Design review of a minibinder against a Streptomyces helix-turn-helix protein

The target was a helix-turn-helix domain-containing protein from Streptomyces, possibly a single domain of it. Its site combined a helical surface bearing aromatic and charged side chains with neighbouring strands and a loop rich in arginine.

Target sequence: MASAVTALRAGLPDRYLTPDDIAELFGVPLETVYHWRKQRTGPPGFRVGRHVRYDPAAVRAWVAQQSEFDAAA

Starting design, an 82-residue minibinder: SEEEEIEEIAEAVIEAFEAGKSDEEIAEVFVEEVKRLAREIRGRDDLENFSYRVMRELNKQGYKAVAEALLDLLDEVLDALQ

Here is the predicted structure of the unmutated complex.
């Protein structure tokens, strides 16, 4: 909530990430990123017309969540 | 070969896109071409993985938006291929 409100007040990021950017960021094949979107298990993305895009802040939050799951004991 | 099938399916999808077809019509072309060219592929998981390879080919050829639109229609595509 606070992050979304802050983003609206501060404006949108300069650039949203593409599936290619996600593949590069995580060092995985593009097909893996496609699979993640289909299964809804990877970083959250959204559609703009035909395009799939990723909010950098949402990707960072997802990474933090993954690290916490792996570290949970 | 599977690589030739992927390239041919991608070309058919590109042709449909260039002809101004809707995303749903392009998905129908994709389904028909997979049925025609990739009959040996069995099971939903294998069809899904094959579809990702065609989408990657579309992306490589500069048709990223078409690939991404097909991705969002993939469940419907796989249902039609069953």
């Amino acid at each position: 909530m606070a992050s979304a409100v802050t983003a609206l007040r501060a404006g949108l990021p300069d650039r949203y990430l593409t599936p290619d950017d996600i593949a590069e960021l995580f060092g995985v094949p593009l097909e893996t990123v496609y699979h993640w979107r289909k299964q809804r298990t990877g970083p959250p993305g959204f559609r703009v017309g035909r395009h799939v895009r990723y909010d950098p802040a949402a990707v960072r939050a997802w990474v933090a969540q993954q690290s916490e799951f792996d570290a949970a004991a | 070969s599977e690589e030739e099938e992927i390239e041919e399916i991608a070309e058919a999808v590109i042709e449909a896109f260039e002809a101004g077809k809707s995303d749903e019509e392009i998905a129908e072309v994709f389904v028909e071409e997979v049925k025609r060219l990739a009959r040996e592929i069995r099971g939903r998981d294998d069809l899904e993985n094959f579809s990702y390879r065609v989408m990657r080919e579309l992306n490589k050829q500069g048709y990223k938006a078409v690939a991404e639109a097909l991705l969002d229609l993939l469940d419907e595509v796989l249902d039609a291929l069953q």

All structures and binding effects described here were computed by a predictive model, and none was measured in a laboratory.

In the starting design, binder helix 3 lay against target Leu30, Glu31, Tyr34 and His35, while helix 4 met target Arg37, Lys38, Arg47, Arg50 and Val52. Each variant was built on and compared with the current lead, the best design up to that point.

The first variant combined p.Tyr52Leu and p.Lys64Tyr, which greatly weakened predicted affinity. Binder Tyr52 had rested against target Glu31, Tyr34 and His35 and hydrogen-bonded to the histidine, while binder Lys64 had formed a salt bridge with target Asp20. The variant could not be placed reliably on the target. Leucine lacks the ring and hydroxyl, and tyrosine lacks the charge, so either swap could have contributed.

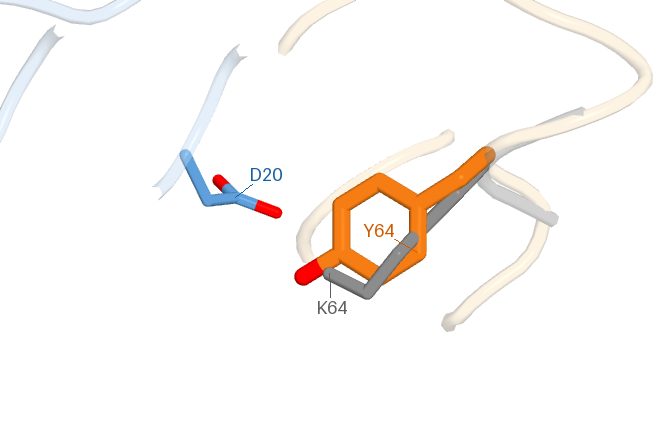
The p.Lys64Tyr swap is overlaid on the earlier pose near target Asp20, with the old side chain gray, the new one orange and the target residue blue. Dashes in these pictures mark polar contacts in a single prediction; the description keeps to bonds found in a majority of the models.

When p.Glu5Ile, p.Phe30Met and p.Ala65Glu went into the binder, predicted affinity fell. Binder Ala65 had touched target Arg50, and the glutamate added a salt bridge to it and contact with target His51. Binder positions 5 and 30 made no lasting target contact before or after. The contacts did not explain the decline, which may have arisen within the binder's own fold.

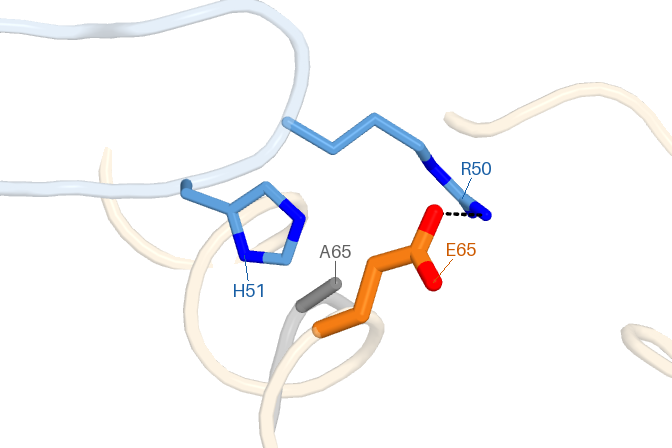
The p.Ala65Glu swap is shown with target Arg50 and His51.

The sequence containing p.Asn49Trp was predicted to bind far more loosely. Binder Asn49, in helix 3, had no consistent contact with the target, and the variant gave no dependable complex, leaving the loss unexplained.

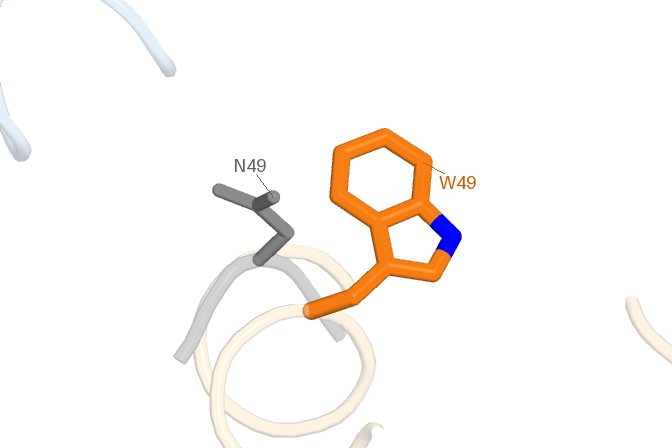
The p.Asn49Trp swap is overlaid on the earlier pose, with no target residue close enough to draw.

The p.Phe17Tyr, p.Ile26Ala and p.Ala65Lys swaps sharply reduced computed affinity. Binder Phe17 and Ala65 had lain against target Arg50, with binder Ile26 just grazing it, and the variant's binding position was uncertain. Lysine might have repelled that arginine, or trimming the isoleucine might have loosened the fold.

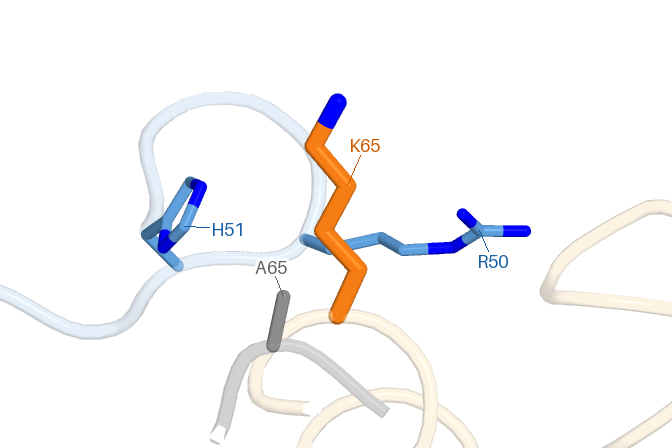
The p.Ala65Lys swap is overlaid on the earlier pose beside target Arg50 and His51.

With p.Arg56His, p.Glu68Asp and p.Ala69Arg, the binder ranked far below the current lead in predicted binding. Binder Arg56 had paired with target Glu31, binder Glu68 had reached the backbone of target Val52, and binder Ala69 had sat against target Arg50. No trustworthy arrangement emerged. Plausible costs included a lost salt bridge, a shorter reach and a positive charge beside an arginine.

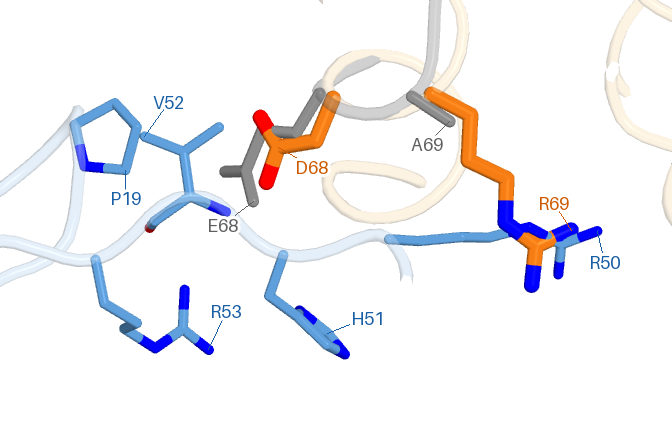
The p.Glu68Asp and p.Ala69Arg swaps are overlaid on the earlier pose near target Pro19, Arg50, Val52 and Arg53.

After p.Glu68Ile, the binder was expected to bind much more loosely. Binder Glu68 had contacted target Pro19 and Val52, hydrogen-bonded to the valine's backbone and formed a salt bridge with target Arg53. Isoleucine can make neither polar interaction, which may explain why this sequence found no settled position on the target.

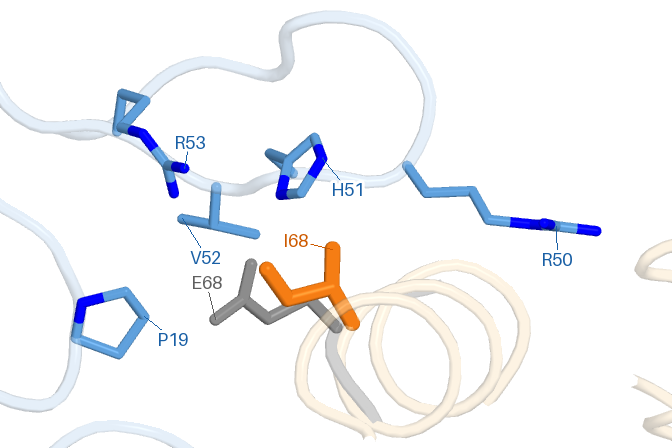
The p.Glu68Ile swap is overlaid on the earlier pose near target Pro19, Val52 and Arg53.

As for p.Lys64Pro, it left predicted affinity about as it was. The salt bridge to target Asp20 disappeared, and the proline only brushed target His51. Elsewhere the binder gained contacts with target Leu30, Glu31 and Arg37 and lost some with target His35 and Arg50. These shifts may have cancelled out, and the starting design remained the current lead.

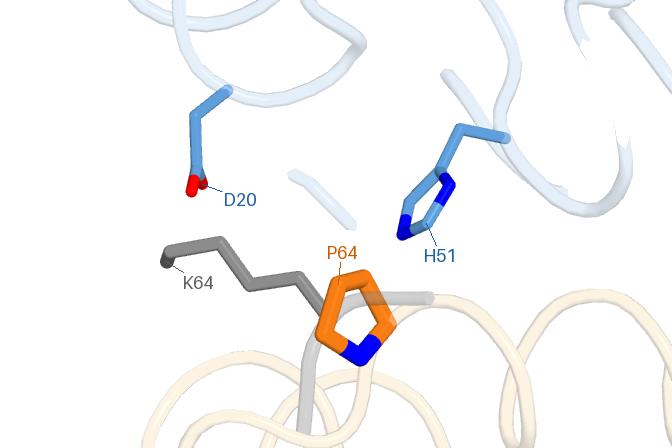
The p.Lys64Pro swap is shown with target Asp20 and His51.

When p.Glu32Arg, p.Glu40Gly and p.Ala65Glu were introduced, predicted affinity rose. Binder Glu65 again added contact with target His51 and a salt bridge to target Arg50, a natural partner for an acid. Binder positions 32 and 40 had no stable target contact in either form. Because the same glutamate had appeared in a losing variant, the accompanying swaps evidently mattered, and none could take sole credit. All three were carried forward in the current lead.

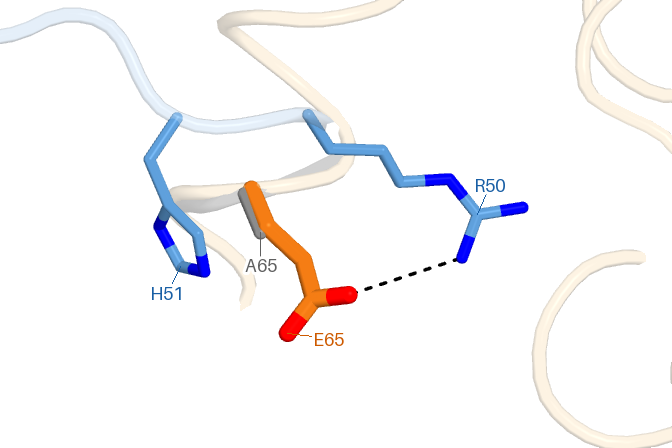
The p.Ala65Glu swap is shown beside target Arg50 and His51.

The sequence containing p.Tyr52Pro and p.Met55Leu was modelled as binding far more loosely. Both original binder residues had leaned on target Tyr34, and the variant yielded no reliable complex. Proline removed the aromatic ring and may have distorted helix 3, though its effect could not be separated from the leucine's.

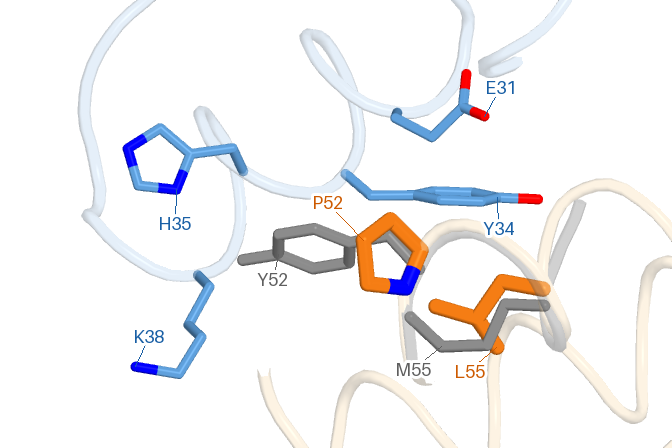
The p.Tyr52Pro and p.Met55Leu swaps are overlaid on the earlier pose near target Glu31, Tyr34 and His35.

The p.Lys64Pro and p.Glu68Ile swaps greatly reduced predicted affinity. Binder Pro64 gave up the salt bridge to target Asp20. Binder Ile68 still touched target Val52 but lost the backbone hydrogen bond and the contact with target Pro19. The binder's hold on target His35 and Arg50 also thinned, suggesting too many losses without compensation.

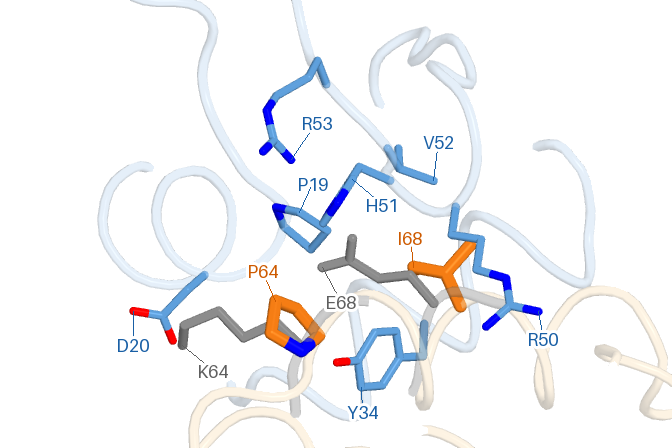
The p.Glu68Ile and p.Lys64Pro swaps are shown with target Pro19, Asp20, His51 and Val52.

With p.Asn49Trp and p.Glu68Ile, the binder ranked above the current lead in predicted binding, and both swaps were kept. Unlike the asparagine, binder Trp49 spread across target Glu31, Thr32 and His35, while binder Ile68 met target Val52 without the former hydrogen bond. Binder Arg53 gained contact with target Glu31, although some packing on target Arg50 and a salt bridge to target Lys38 were lost. Each swap alone had fared very badly in the starting design, so the benefit apparently depended on their pairing, on the swaps already adopted, or on both.

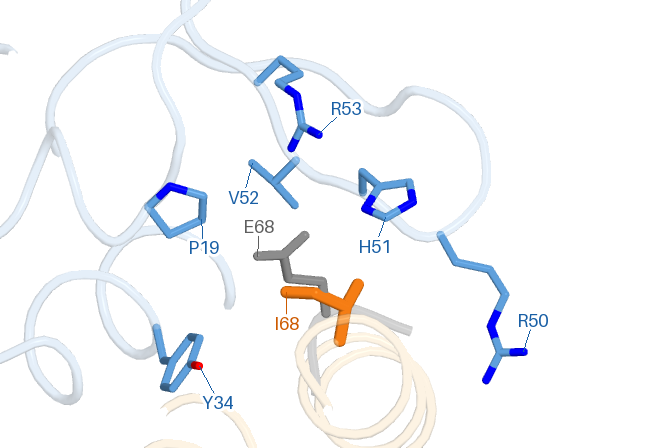
The p.Glu68Ile swap is shown with target Pro19, Tyr34, Val52 and Arg53.

After p.Lys64Pro was added to this design, the binder was predicted to bind more tightly, and the variant became the current lead. The swap again traded the salt bridge with target Asp20 for a glancing contact with target His51, which did not explain the gain. Proline may have stiffened the beginning of helix 4 in a way that suited this sequence, since it had been neutral in the starting design and part of a losing pair afterwards.

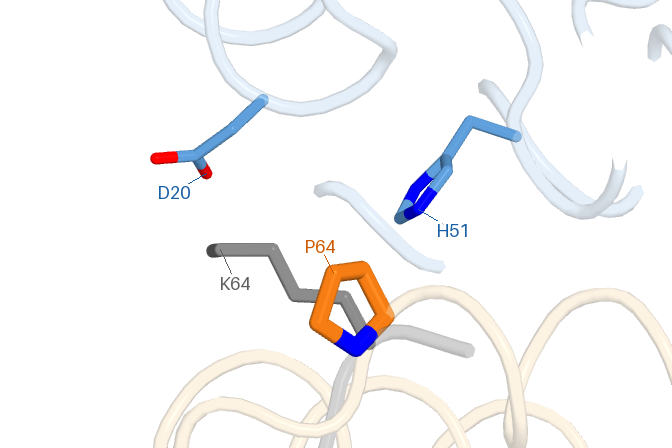
The p.Lys64Pro swap is shown near target Asp20 and His51.

Taken together, p.Trp49Met, p.Tyr52Glu and p.Leu71Trp severely weakened computed affinity. Binder Trp49 and Tyr52 had covered target Glu31 and His35, and binder Leu71 had fitted against target Tyr34 and Arg37. The new complex was too uncertain to interpret. Lost aromatic surface, an acid facing target Glu31 and crowding by the new tryptophan were all possible causes.

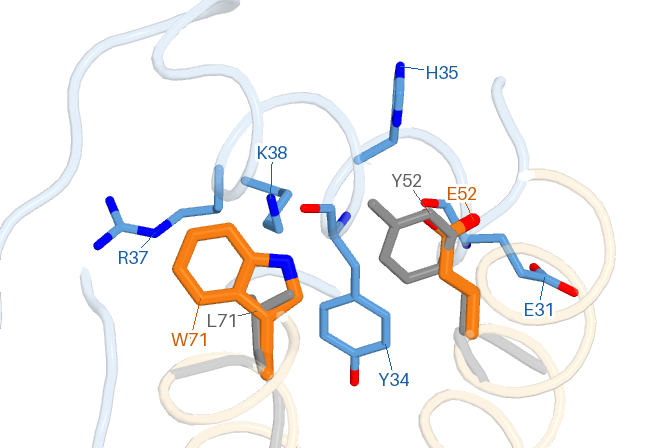
The p.Tyr52Glu and p.Leu71Trp swaps are overlaid on the earlier pose near target Glu31, Tyr34, His35 and Arg37.

When p.Asp23Gln, p.Tyr52Ile and p.Arg56Lys were put into the binder, predicted affinity fell steeply. Binder Asp23 and Arg56 had formed salt bridges with target Arg50 and Glu31, respectively, and no clear binding arrangement survived. Glutamine removed a charge and lysine shortened a reach, but the ring of binder Tyr52 was also gone, a recurring suspect in large losses.

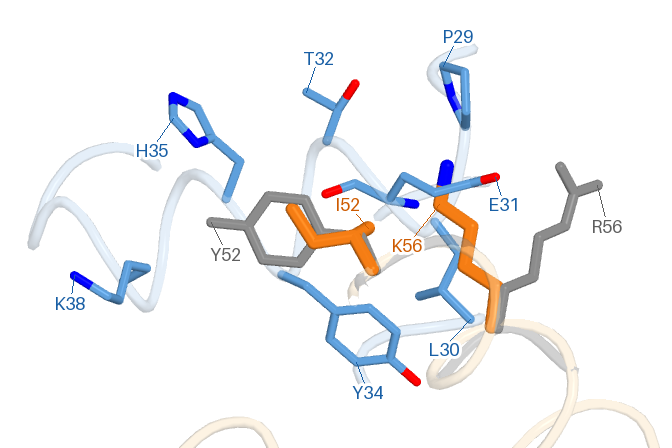
The p.Arg56Lys and p.Tyr52Ile swaps are overlaid on the earlier pose near target Leu30, Glu31, Tyr34 and His35.

The sequence containing p.Asn59Trp was expected to bind much more loosely. Binder Asn59 had touched target Leu30, and tryptophan extended to target Thr18, Pro19 and Asp20 as well. However, binder Leu71 lost contact with target Tyr34, suggesting that the bulky ring gained its new neighbours by disturbing more valuable packing.

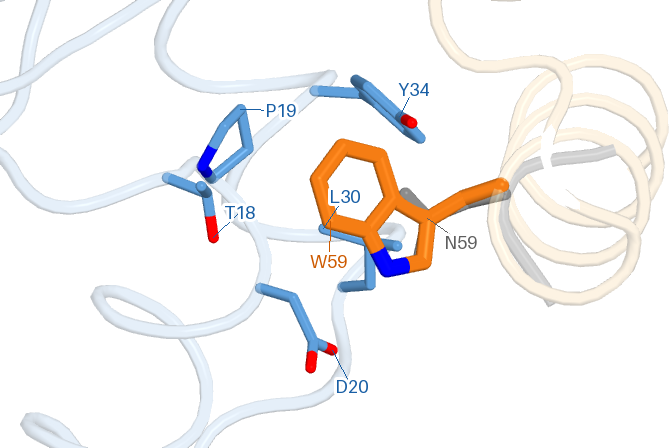
The p.Asn59Trp swap is shown with target Thr18, Pro19, Asp20, Leu30 and Tyr34.

The p.Trp49Ser swap sharply reduced modelled affinity. Binder Trp49 had covered target Glu31, Thr32 and His35, and with serine the binder could not be positioned with confidence. This lone swap showed that the current lead relied on the tryptophan, probably for its broad packing surface.

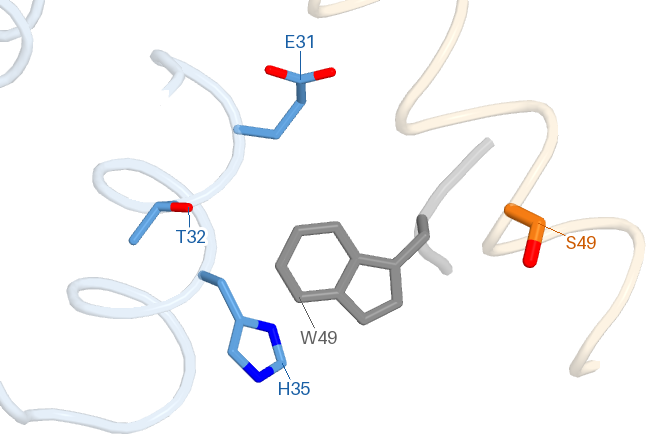
The p.Trp49Ser swap is shown with target Glu31, Thr32 and His35.

With p.Asn59Ala, p.Glu65Ala and p.Leu73Asn, predicted binding ranked far below that of the current lead. Binder Ala59 only skimmed target Leu30 and Tyr34, binder Ala65 kept target Arg50 but lost His51, and binder Leu71 again parted from target Tyr34. Binder position 73 made no regular target contact either way, so any harm there probably came through the fold.

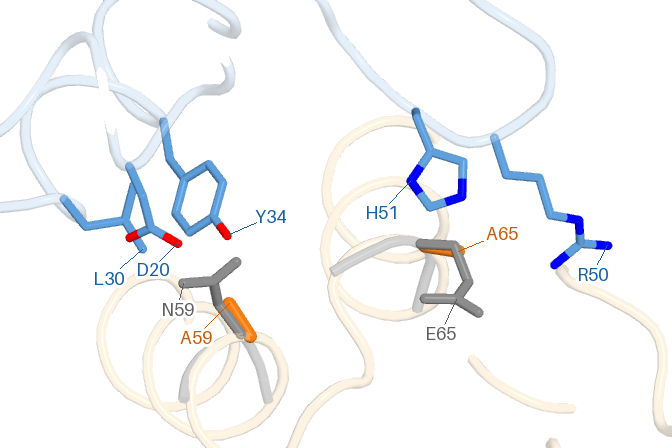
The p.Glu65Ala and p.Asn59Ala swaps are shown with target Leu30, Tyr34, Arg50 and His51.

After p.Glu65Ile and p.Leu74Ser, the binder was predicted to bind far more loosely. Binder Glu65 had rested on target Arg50 and His51, and binder Leu74 on target Lys38. No convincing complex resulted, perhaps because an acid was removed from a basic patch, or because serine was too small to pack along the lysine.

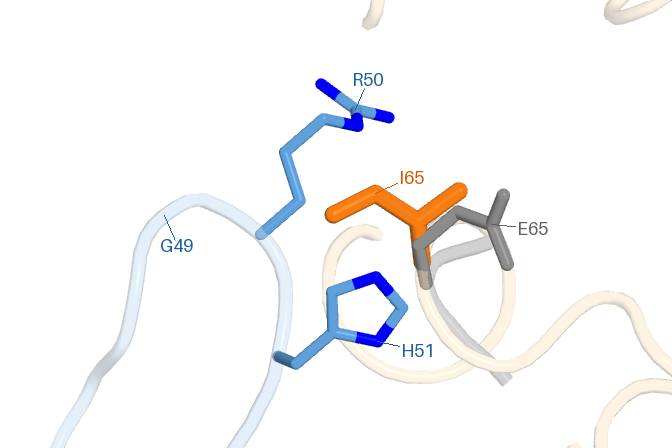
The p.Glu65Ile swap is overlaid on the earlier pose near target Gly49, Arg50 and His51.

The best design overall carried p.Glu32Arg, p.Glu40Gly, p.Asn49Trp, p.Lys64Pro, p.Ala65Glu and p.Glu68Ile. It ranked far above the starting design in predicted binding, and its interface was modelled with confidence.

Final sequence: SEEEEIEEIAEAVIEAFEAGKSDEEIAEVFVREVKRLARGIRGRDDLEWFSYRVMRELNKQGYPEVAIALLDLLDEVLDALQ

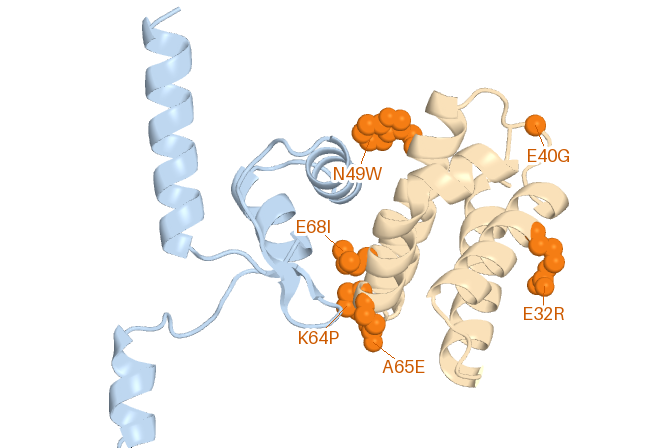
The whole final complex is shown with the target pale blue, the binder pale orange and the side chains that differ from the start as orange spheres.

On helix 3, the predictions favored aromatic cover of the target surface from Glu31 to His35, supplied by binder Trp49 and Tyr52, with the tyrosine hydrogen-bonding to target His35. Around them, binder Met55 packed against target Tyr34, binder Arg53 and Arg56 offered positive charge to target Glu31, and the modestly sized binder Asn59 met target Leu30. On helix 4, they favored aliphatic side chains at binder positions 68, 71 and 74, facing target Val52, Tyr34 and Lys38, respectively. Acids at binder positions 23, 65, 72 and 75 complemented target Arg50, Arg47 and Lys38. Several of these preferences rested on contacts or grouped swaps alone.

The predictions disfavored a bulky ring at binder position 59, serine in place of an established Trp49, and every variant that replaced binder Tyr52 or put a positive charge at binder position 65 or 69, although those last changes always came with others. Binder Trp49, Pro64 and Ile68 were best treated as a set, since none had improved predicted binding when placed alone in the starting design.